# Nanobody mutations against a winged helix-turn helix protein

The target is a winged helix-turn helix domain-containing protein from Rhodobacterales.

Target sequence: MGRPSGTGKLAAHVGFFRELVAQDPDITLYELRDALSDSEGVTVHHSAIAGLLRRLGFTHKKSRWWPPSDDVRR

Starting nanobody, numbered sequentially along the chain: QVQLVESGGGLVQAGGSLRLSCGASGTTSRIGTMGWYRQASGKQRELVASIYGSRVTRYADSVKGRFTISRDNAKNTVYLQMNSLKPEDTAVYYCKASEDWFDDYDDYWGQGTQVTVSS

In silico complex, binder last:
Amino acid sequence: MGRPSGTGKLAAHVGFFRELVAQDPDITLYELRDALSDSEGVTVHHSAIAGLLRRLGFTHKKSRWWPPSDDVRR
Amino acid sequence: QVQLVESGGGLVQAGGSLRLSCGASGTTSRIGTMGWYRQASGKQRELVASIYGSRVTRYADSVKGRFTISRDNAKNTVYLQMNSLKPEDTAVYYCKASEDWFDDYDDYWGQGTQVTVSS
């Protein structure tokens, strides 16, 4: 199963997504897609961004992204 | 349908300032990304500034430090403050807004407002 292309397109942009989500945890997948396209010239379906964020350990609850590994109320 | 209404364009001397406004109206659950594009005669439409959600912004290199995009807390109005205007900024300026849908994504464009900067 050839999966490298999915990770290849977004792998170089992990820091970009972490930074934006940290800056604005309420940011949506569509806003992230628009920002990536405008900033890096890379256009992907928003589901690929969702997959990346989930693989990085983010969860989406109460209309915002929560970082991996810990309860954010700590 | 979302409708975008631009205002604030006009004729201004080089070095001057203009403030563009764009209000979004119509039935919608959420307006996410808003921004400004421009098209000079004979050229392709180019991004000038965008705001993604409430706080994340991007500017074209040619306008950094001179233009500021901002957004009303209600998220339905976007502004472009244009300072230190140059003749090269002469163009039709278009407002763009993107509405979030579950599985889809709709872009809306205003009709454009002319900005003319005389030397």

All structures and binding outcomes here are computed predictions that would need experimental testing.

## Design 1: Y52→H, R58→K, D100→G

How are these binder mutations expected to affect binding relative to the start?

Result: Binding is likely impaired, and the start remains the running best. The mutations shorten two CDR2 side chains and remove an acid from CDR3. Neither sequence can be placed reliably on the target, so contacts cannot explain the difference.

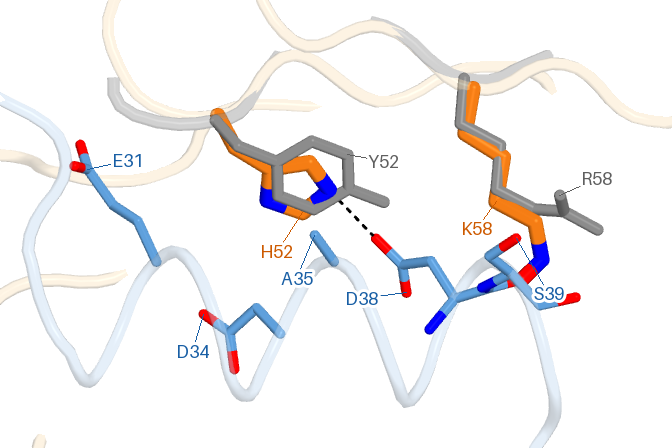
Y52→H and R58→K near target E31, D34 and D38, with old side chains gray, new ones orange and target residues blue. Only one of the repeated predictions is pictured each time, with dashes for its possible hydrogen bonds; the text follows the consensus of the predictions, so the two can differ.

## Design 2: S54→H, F102→G

Which binds more tightly, this variant or the running best?

Result: The variant, by a large predicted margin, and it becomes the running best. A well-defined complex appears, although binder H54 in CDR2 only grazes target D24 and D26, and binder G102 in CDR3 only brushes target Y30. Such light contacts hardly explain the gain. Removing the phenylalanine ring may let CDR3 settle, but neither mutation is tested alone.

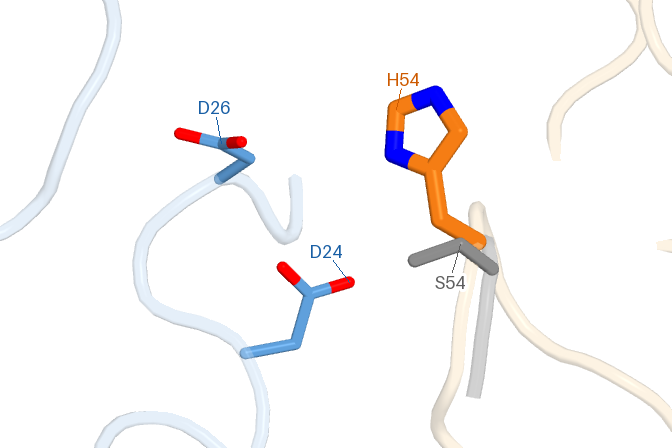
S54→H beside target D24 and D26.

## Design 3: H54→N, D104→Q

Is this a stronger binder than the running best, or a weaker one?

Result: A stronger one, as modelled, and both mutations carry forward. Binder N54 makes a backbone hydrogen bond to target D24, while Q104 gives up the aspartate's salt bridge with target R33 and just skims Y30.

Elsewhere, binder Y105 settles against target Y30 and D34, hydrogen bonding to the latter. Binder D100 loses a hydrogen bond to target T28 but escapes the like charge of E31. The new contacts and reduced repulsion plausibly outweigh the losses.

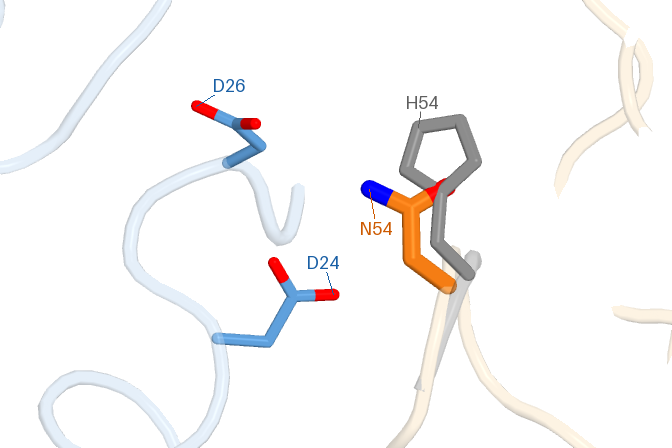
H54→N beside target D24 and D26.

## Design 4: E99→D, Y105→E

Briefly, what do these CDR3 mutations do to binding?

Result: They are predicted to impair it greatly, so design 3 stays the running best. Binder position 99 has no lasting target contact in either form. Binder E105 trades the tyrosine's contacts with target Y30 and D34 for a salt bridge with R33. Binder G53 gains a backbone hydrogen bond to target E31, but binder D100 again approaches that acid. Repulsion and lost packing may together account for the drop.

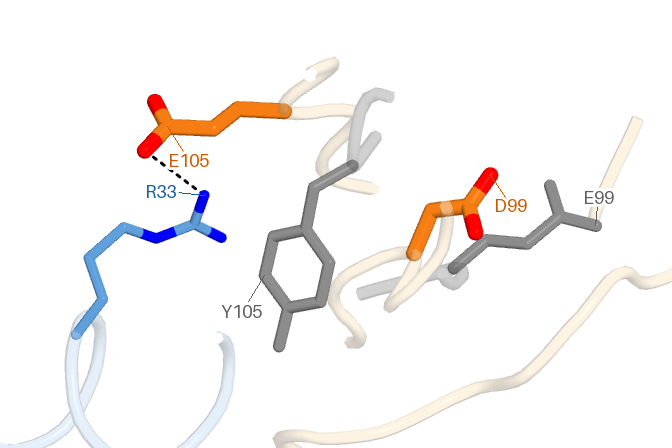
Y105→E and E99→D with target R33, the old binder overlaid on the new pose.

## Design 5: V56→Y, D100→S, Y105→D

Is binding preserved with these mutations?

Result: It is predicted to be preserved and improved, making design 5 the running best. Binder V56 lies against target L20, Q23 and I27, whereas the larger Y56 reaches F16, L20 and A35, a hydrophobic helical patch suited to a ring.

Binder S100 keeps the contact with target Y30 without a negative charge, and D105 exchanges the tyrosine's contacts for a salt bridge with target R33. Binder framework residue R71 now pairs with target E31, while the binder's G102 backbone and D103 hydrogen bond to target Y30 and H45, respectively. An acid at 105 also appears in design 4, so its value may depend on its length or its neighbours. No single mutation can take the credit.

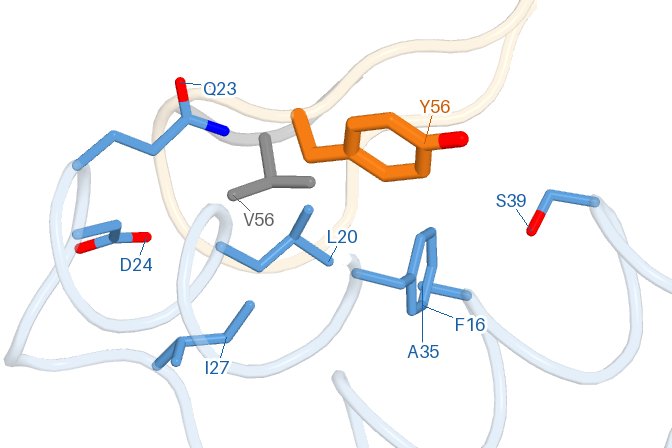
V56→Y among target F16, L20, Q23, I27 and A35.

## Design 6: T33→Y, R58→Y

Would you expect these mutations to destabilise the complex?

Result: Yes, likely severely, and design 5 stays. In the running best, binder T33 in CDR1 hydrogen bonds to target D34, while binder R58 lies along target D38 and S39 and bonds to the D38 backbone. The variant has no dependable placement, perhaps because rigid rings fit these polar sites poorly.

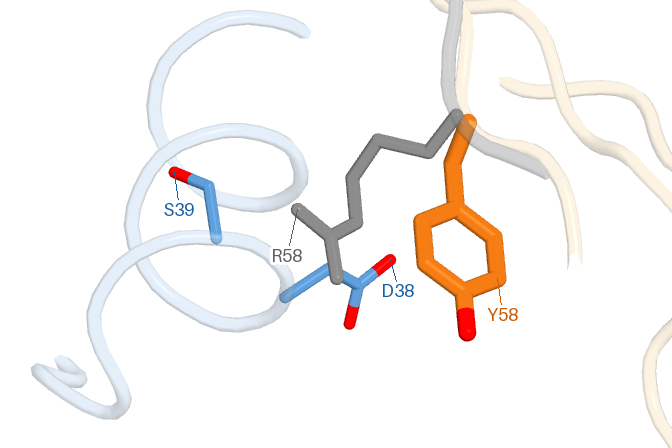
R58→Y near target D38 and S39, overlaid on the earlier pose.

## Design 7: Y52→N, R55→T, G102→F

What binding outcome do you expect relative to the running best?

Result: Binding is likely much impaired, and the mutations are dropped. Binder Y52 normally rests on target D34, A35 and D38, hydrogen bonding to D38. Binder R55 lies against target Q23 and D24 and bonds to the Q23 backbone. No clear binding mode remains: the shorter replacements may fall short, and binder F102 may crowd target Y30.

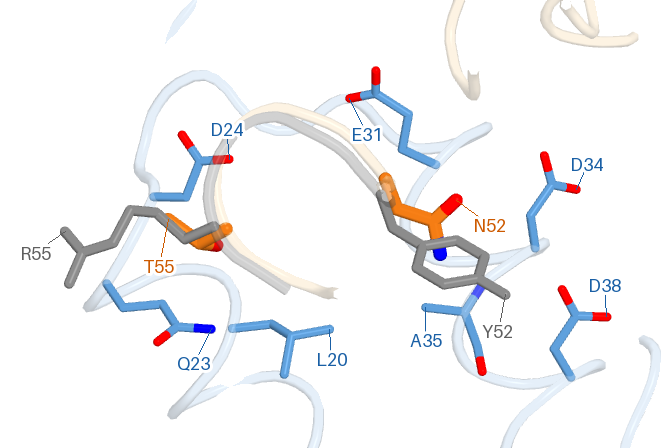
Y52→N and R55→T near target Q23, D24, D34 and D38, overlaid on the earlier pose.

## Design 8: R58→I, D105→L

Does this variant or the running best hold the target more tightly?

Result: The running best does, by prediction, and it stays. Binder I58 still touches target D38 and S39 but cannot donate arginine's hydrogen bond. Binder L105 leans on target Y30 in place of the R33 salt bridge, and binder D103 loses its bond to target H45. Nonpolar contact apparently does not repay these polar losses.

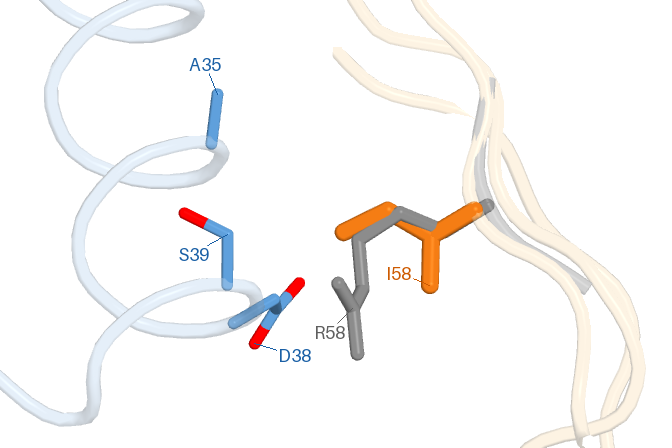
R58→I beside target A35, D38 and S39.

## Design 9: Y52→P, R55→L, G102→S

Which describes this variant better, stronger or weaker than the running best?

Result: Far weaker, as computed, so design 5 stays. The variant finds no convincing fit. Proline and leucine side chains cannot reproduce the hydrogen bonds to target D38 and Q23, and proline may distort CDR2. Serine might also disturb the binder backbone where G102 bonds to target Y30.

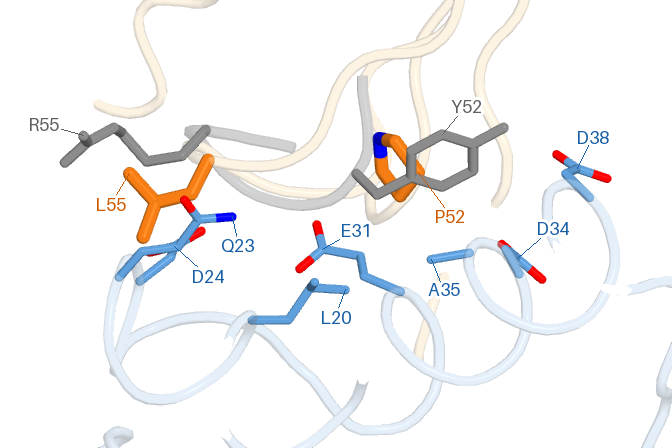
Y52→P and R55→L near target Q23, D24, D34 and D38, overlaid on the earlier pose.

## Design 10: R30→H, Y52→N, G53→T

In short, how does binding respond to these mutations?

Result: Predicted binding falls sharply, and none is kept. In the running best, binder R30 forms a salt bridge with target E31 and a hydrogen bond to the D26 backbone, while binder G53 lightly contacts target D24, I27 and E31. The variant's placement is uncertain. Beyond the loss of binder Y52, histidine probably lacks the needed reach and charge, and threonine may lack room.

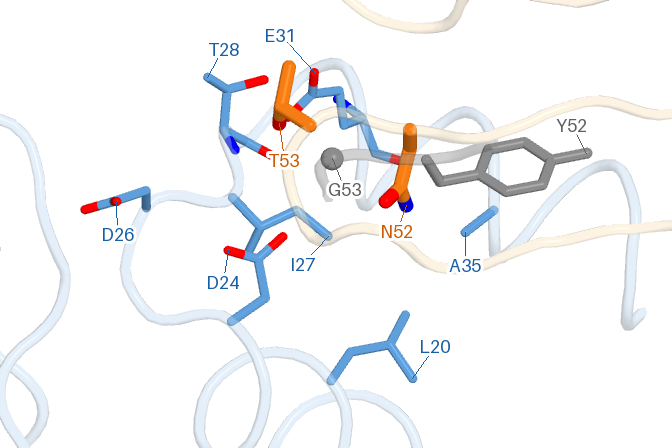
Y52→N and G53→T near target D24, I27, E31 and A35, overlaid on the earlier pose.

## Design 11: T33→H, Y56→V, R58→K

Does this variant preserve binding?

Result: No, predicted binding is greatly reduced, and design 5 stays. The variant has no settled orientation. It removes the ring that covers target F16, L20 and A35 and alters the hydrogen bond partners of target D34 and D38. Binder V56 allows a defined complex in design 3, so suspicion falls more on H33, K58 or the combination.

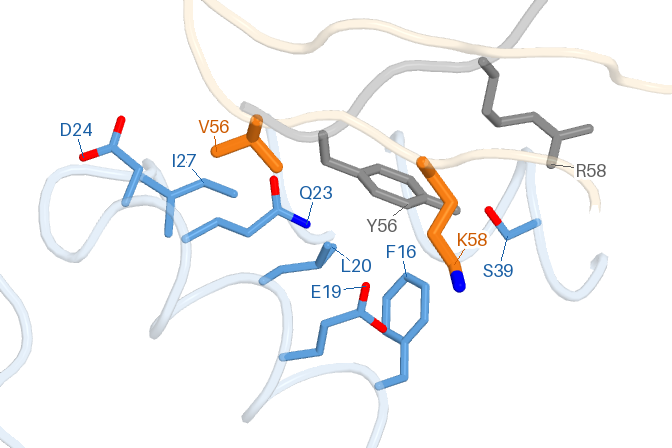
Y56→V and R58→K with target F16, L20, Q23, I27 and S39.

## Design 12: R30→K, Y52→F

Are these mutations likely to destabilise the complex?

Result: Yes, the modelled complex is greatly destabilised, and both are discarded. Although the swaps are conservative, no reliable arrangement emerges. Binder F52 lacks the hydroxyl for bonding to target D38, and K30 may be unable to span target D26 and E31 as arginine's broad tip does. Either change could be responsible.

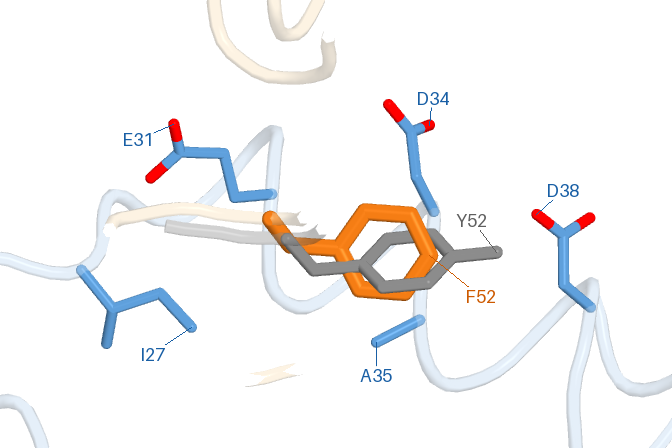
Y52→F near target D34, A35 and D38, overlaid on the earlier pose.

## Design 13: Y52→R, R55→H

What is the expected effect on binding, compared with the running best?

Result: Binding is likely far poorer, so design 5 stays. Arginine might seem suited to target D34 and D38, yet the variant cannot be positioned with confidence. Charge may be no substitute for a ring lying over target A35, or binder H55 may fail to reach the target's Q23 backbone.

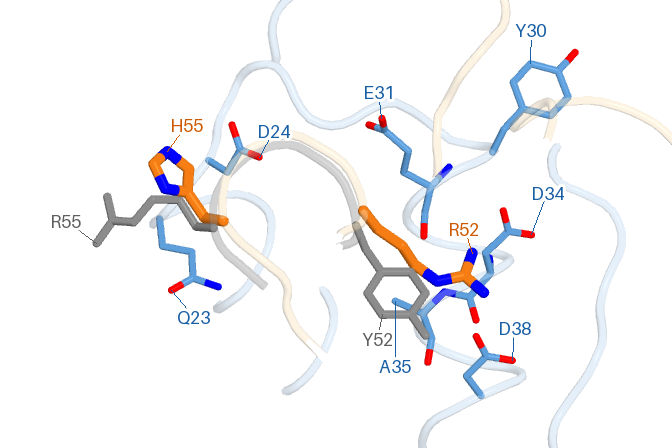
Y52→R and R55→H near target Q23, D24, D34 and D38, overlaid on the earlier pose.

## Design 14: G32→H, Y52→K, R58→E

Which is the tighter binder, the running best or this variant?

Result: The running best, by a wide computed margin, and it is retained. The variant's geometry is unresolved. Binder E58 would bring negative charge beside target D38, K52 removes the tyrosine ring, and H32 adds bulk where glycine just reaches target E31. Each could contribute.

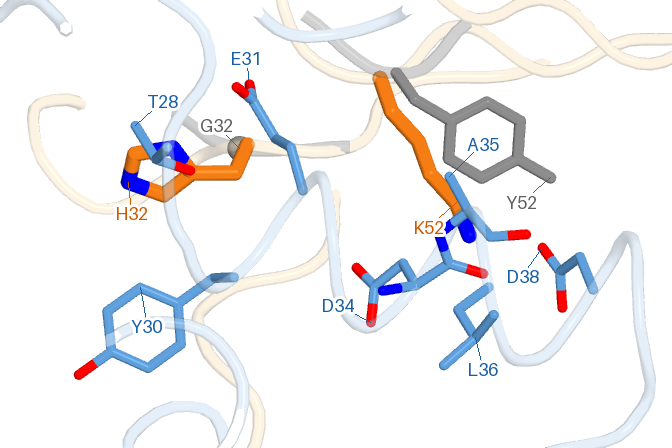
Y52→K and G32→H near target E31, D34, A35 and D38, overlaid on the earlier pose.

## Design 15: R30→E, Y52→H, R55→K

Do these mutations make a stronger binder or a weaker one?

Result: A much weaker one is predicted, and design 5 stays. No trustworthy complex emerges. Reversing the charge at binder position 30 would turn attraction to target E31 into repulsion, and the other mutations may compromise the hydrogen bonds to target D38 and Q23.

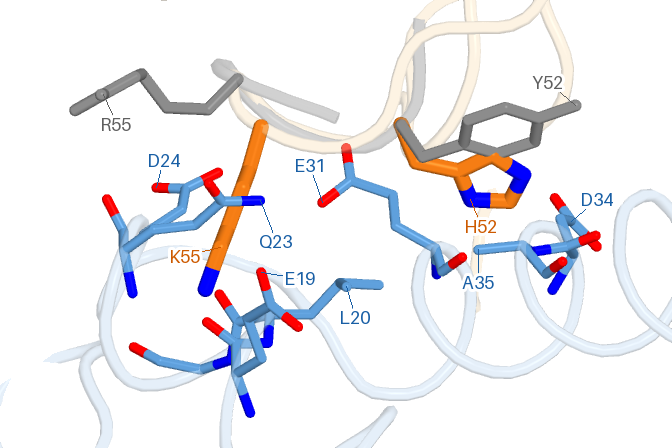
Y52→H and R55→K near target Q23, D24, D34 and A35, overlaid on the earlier pose.

## Design 16: N54→V, R55→K, D105→Y

Briefly, what happens to binding with these mutations?

Result: It is predicted to weaken, so none carries forward. Binder V54 keeps the backbone bond to target D24 but loses asparagine's additional hydrogen bond and packing there. Binder K55 still touches target Q23 without bonding to its backbone.

Binder Y105 contacts target Y30, R33 and D34 and bonds to D34, at the cost of the salt bridge. The binder's backbone gains a bond from G53 to target E31 and loses that from G102 to target Y30. The losses seem to dominate, though the complex stays well defined with K55.

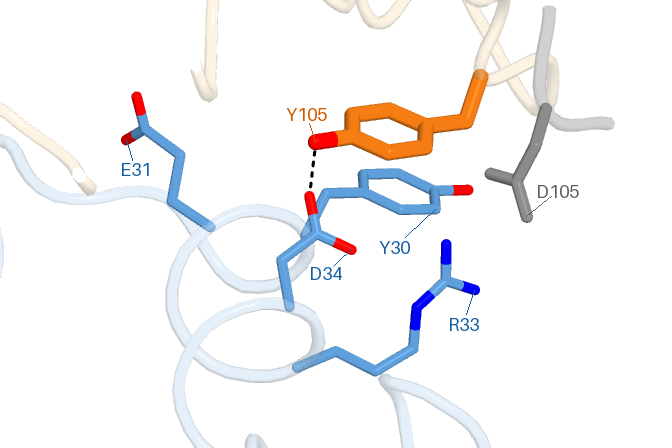
D105→Y among target Y30, E31, R33 and D34.

## Design 17: G32→N, T33→A, S100→A

Is binding maintained in this variant?

Result: No, it is expected to drop steeply, and design 5 stays. The variant takes no definite position. Binder A33 lacks the hydroxyl for bonding to target D34, N32 may crowd target E31, and A100 alters the surface meeting target Y30. Their effects cannot be separated.

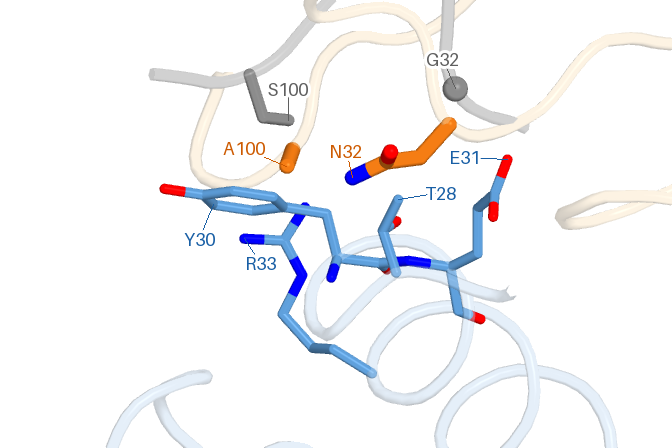
S100→A and G32→N near target T28, Y30, E31 and R33, overlaid on the earlier pose.

## Design 18: R55→H, Y56→Q

Would you expect a less stable complex with these mutations?

Result: Yes, likely far less stable, and neither is kept. The variant's binding mode is unclear. Polar glutamine is probably a poor cover for target F16, L20 and A35, while histidine may not reproduce arginine's contacts with target Q23 and D24.

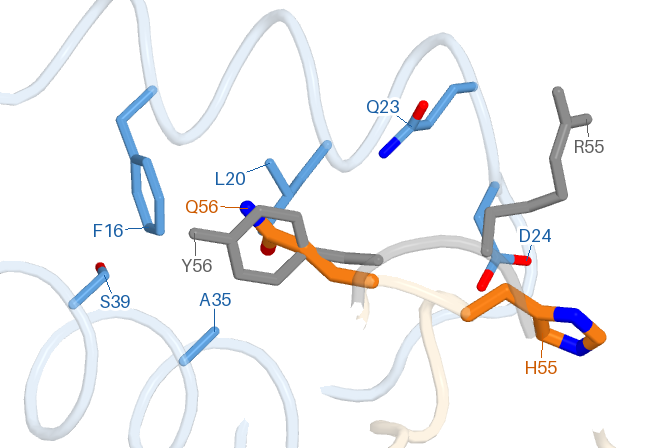
Y56→Q and R55→H near target F16, L20, Q23, D24 and A35, overlaid on the earlier pose.

## Design 19: T33→L, R55→K

How should binding with these mutations compare with the running best?

Result: It is likely greatly impaired, and design 5 stays. No credible placement is found. The side chain of binder L33 is bulkier than threonine's and cannot hydrogen bond to target D34. Since design 16 carries K55 with a smaller loss, T33→L is the likelier cause, though it is not tested alone.

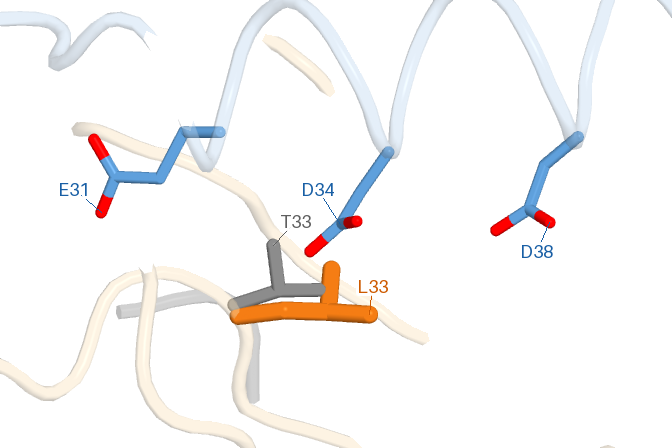
T33→L near target E31, D34 and D38, overlaid on the earlier pose.

## What this target wants from a binder

Design 5 is the overall best, with far better predicted binding than the start. Its net mutations are S54→N, V56→Y, D100→S, F102→G, D104→Q and Y105→D.

Final sequence: QVQLVESGGGLVQAGGSLRLSCGASGTTSRIGTMGWYRQASGKQRELVASIYGNRYTRYADSVKGRFTISRDNAKNTVYLQMNSLKPEDTAVYYCKASESWGDQDDDYWGQGTQVTVSS

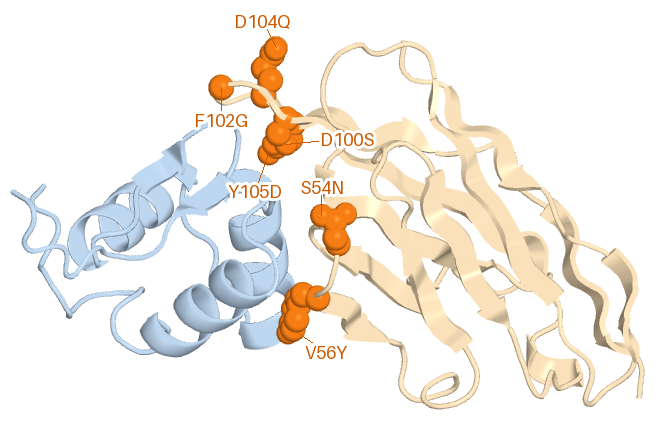
The whole final complex, with the target pale blue, the binder pale orange and side chains that differ from the start as orange spheres.

The predictions favor hydrogen bond donors and well-placed arginines against this largely acidic surface. Binder R30 and R71 pair with target E31, while binder R55 and R58 reach the target backbone at Q23 and D38. Binder T33, Y52 and N54 supply neutral polar partners for target D34, D38 and D24, respectively. The target's hydrophobic patch of F16, L20 and A35 appears to suit an aromatic residue at binder position 56.

In CDR3, the favored combination places small, uncharged S100 and G102 against target Y30, with acidic D103 and D105 facing target H45 and R33.

The predictions argue against binder acids near target E31 or D38, bulk at binder positions 32, 53 and 102, and nonpolar replacements for hydrogen bonding side chains. Every variant that replaces binder R30, T33, Y52, R55 or R58 fares worse, even with similar chemistry. Because the mutations always come in groups, the evidence supports this set of residues more firmly than any one member.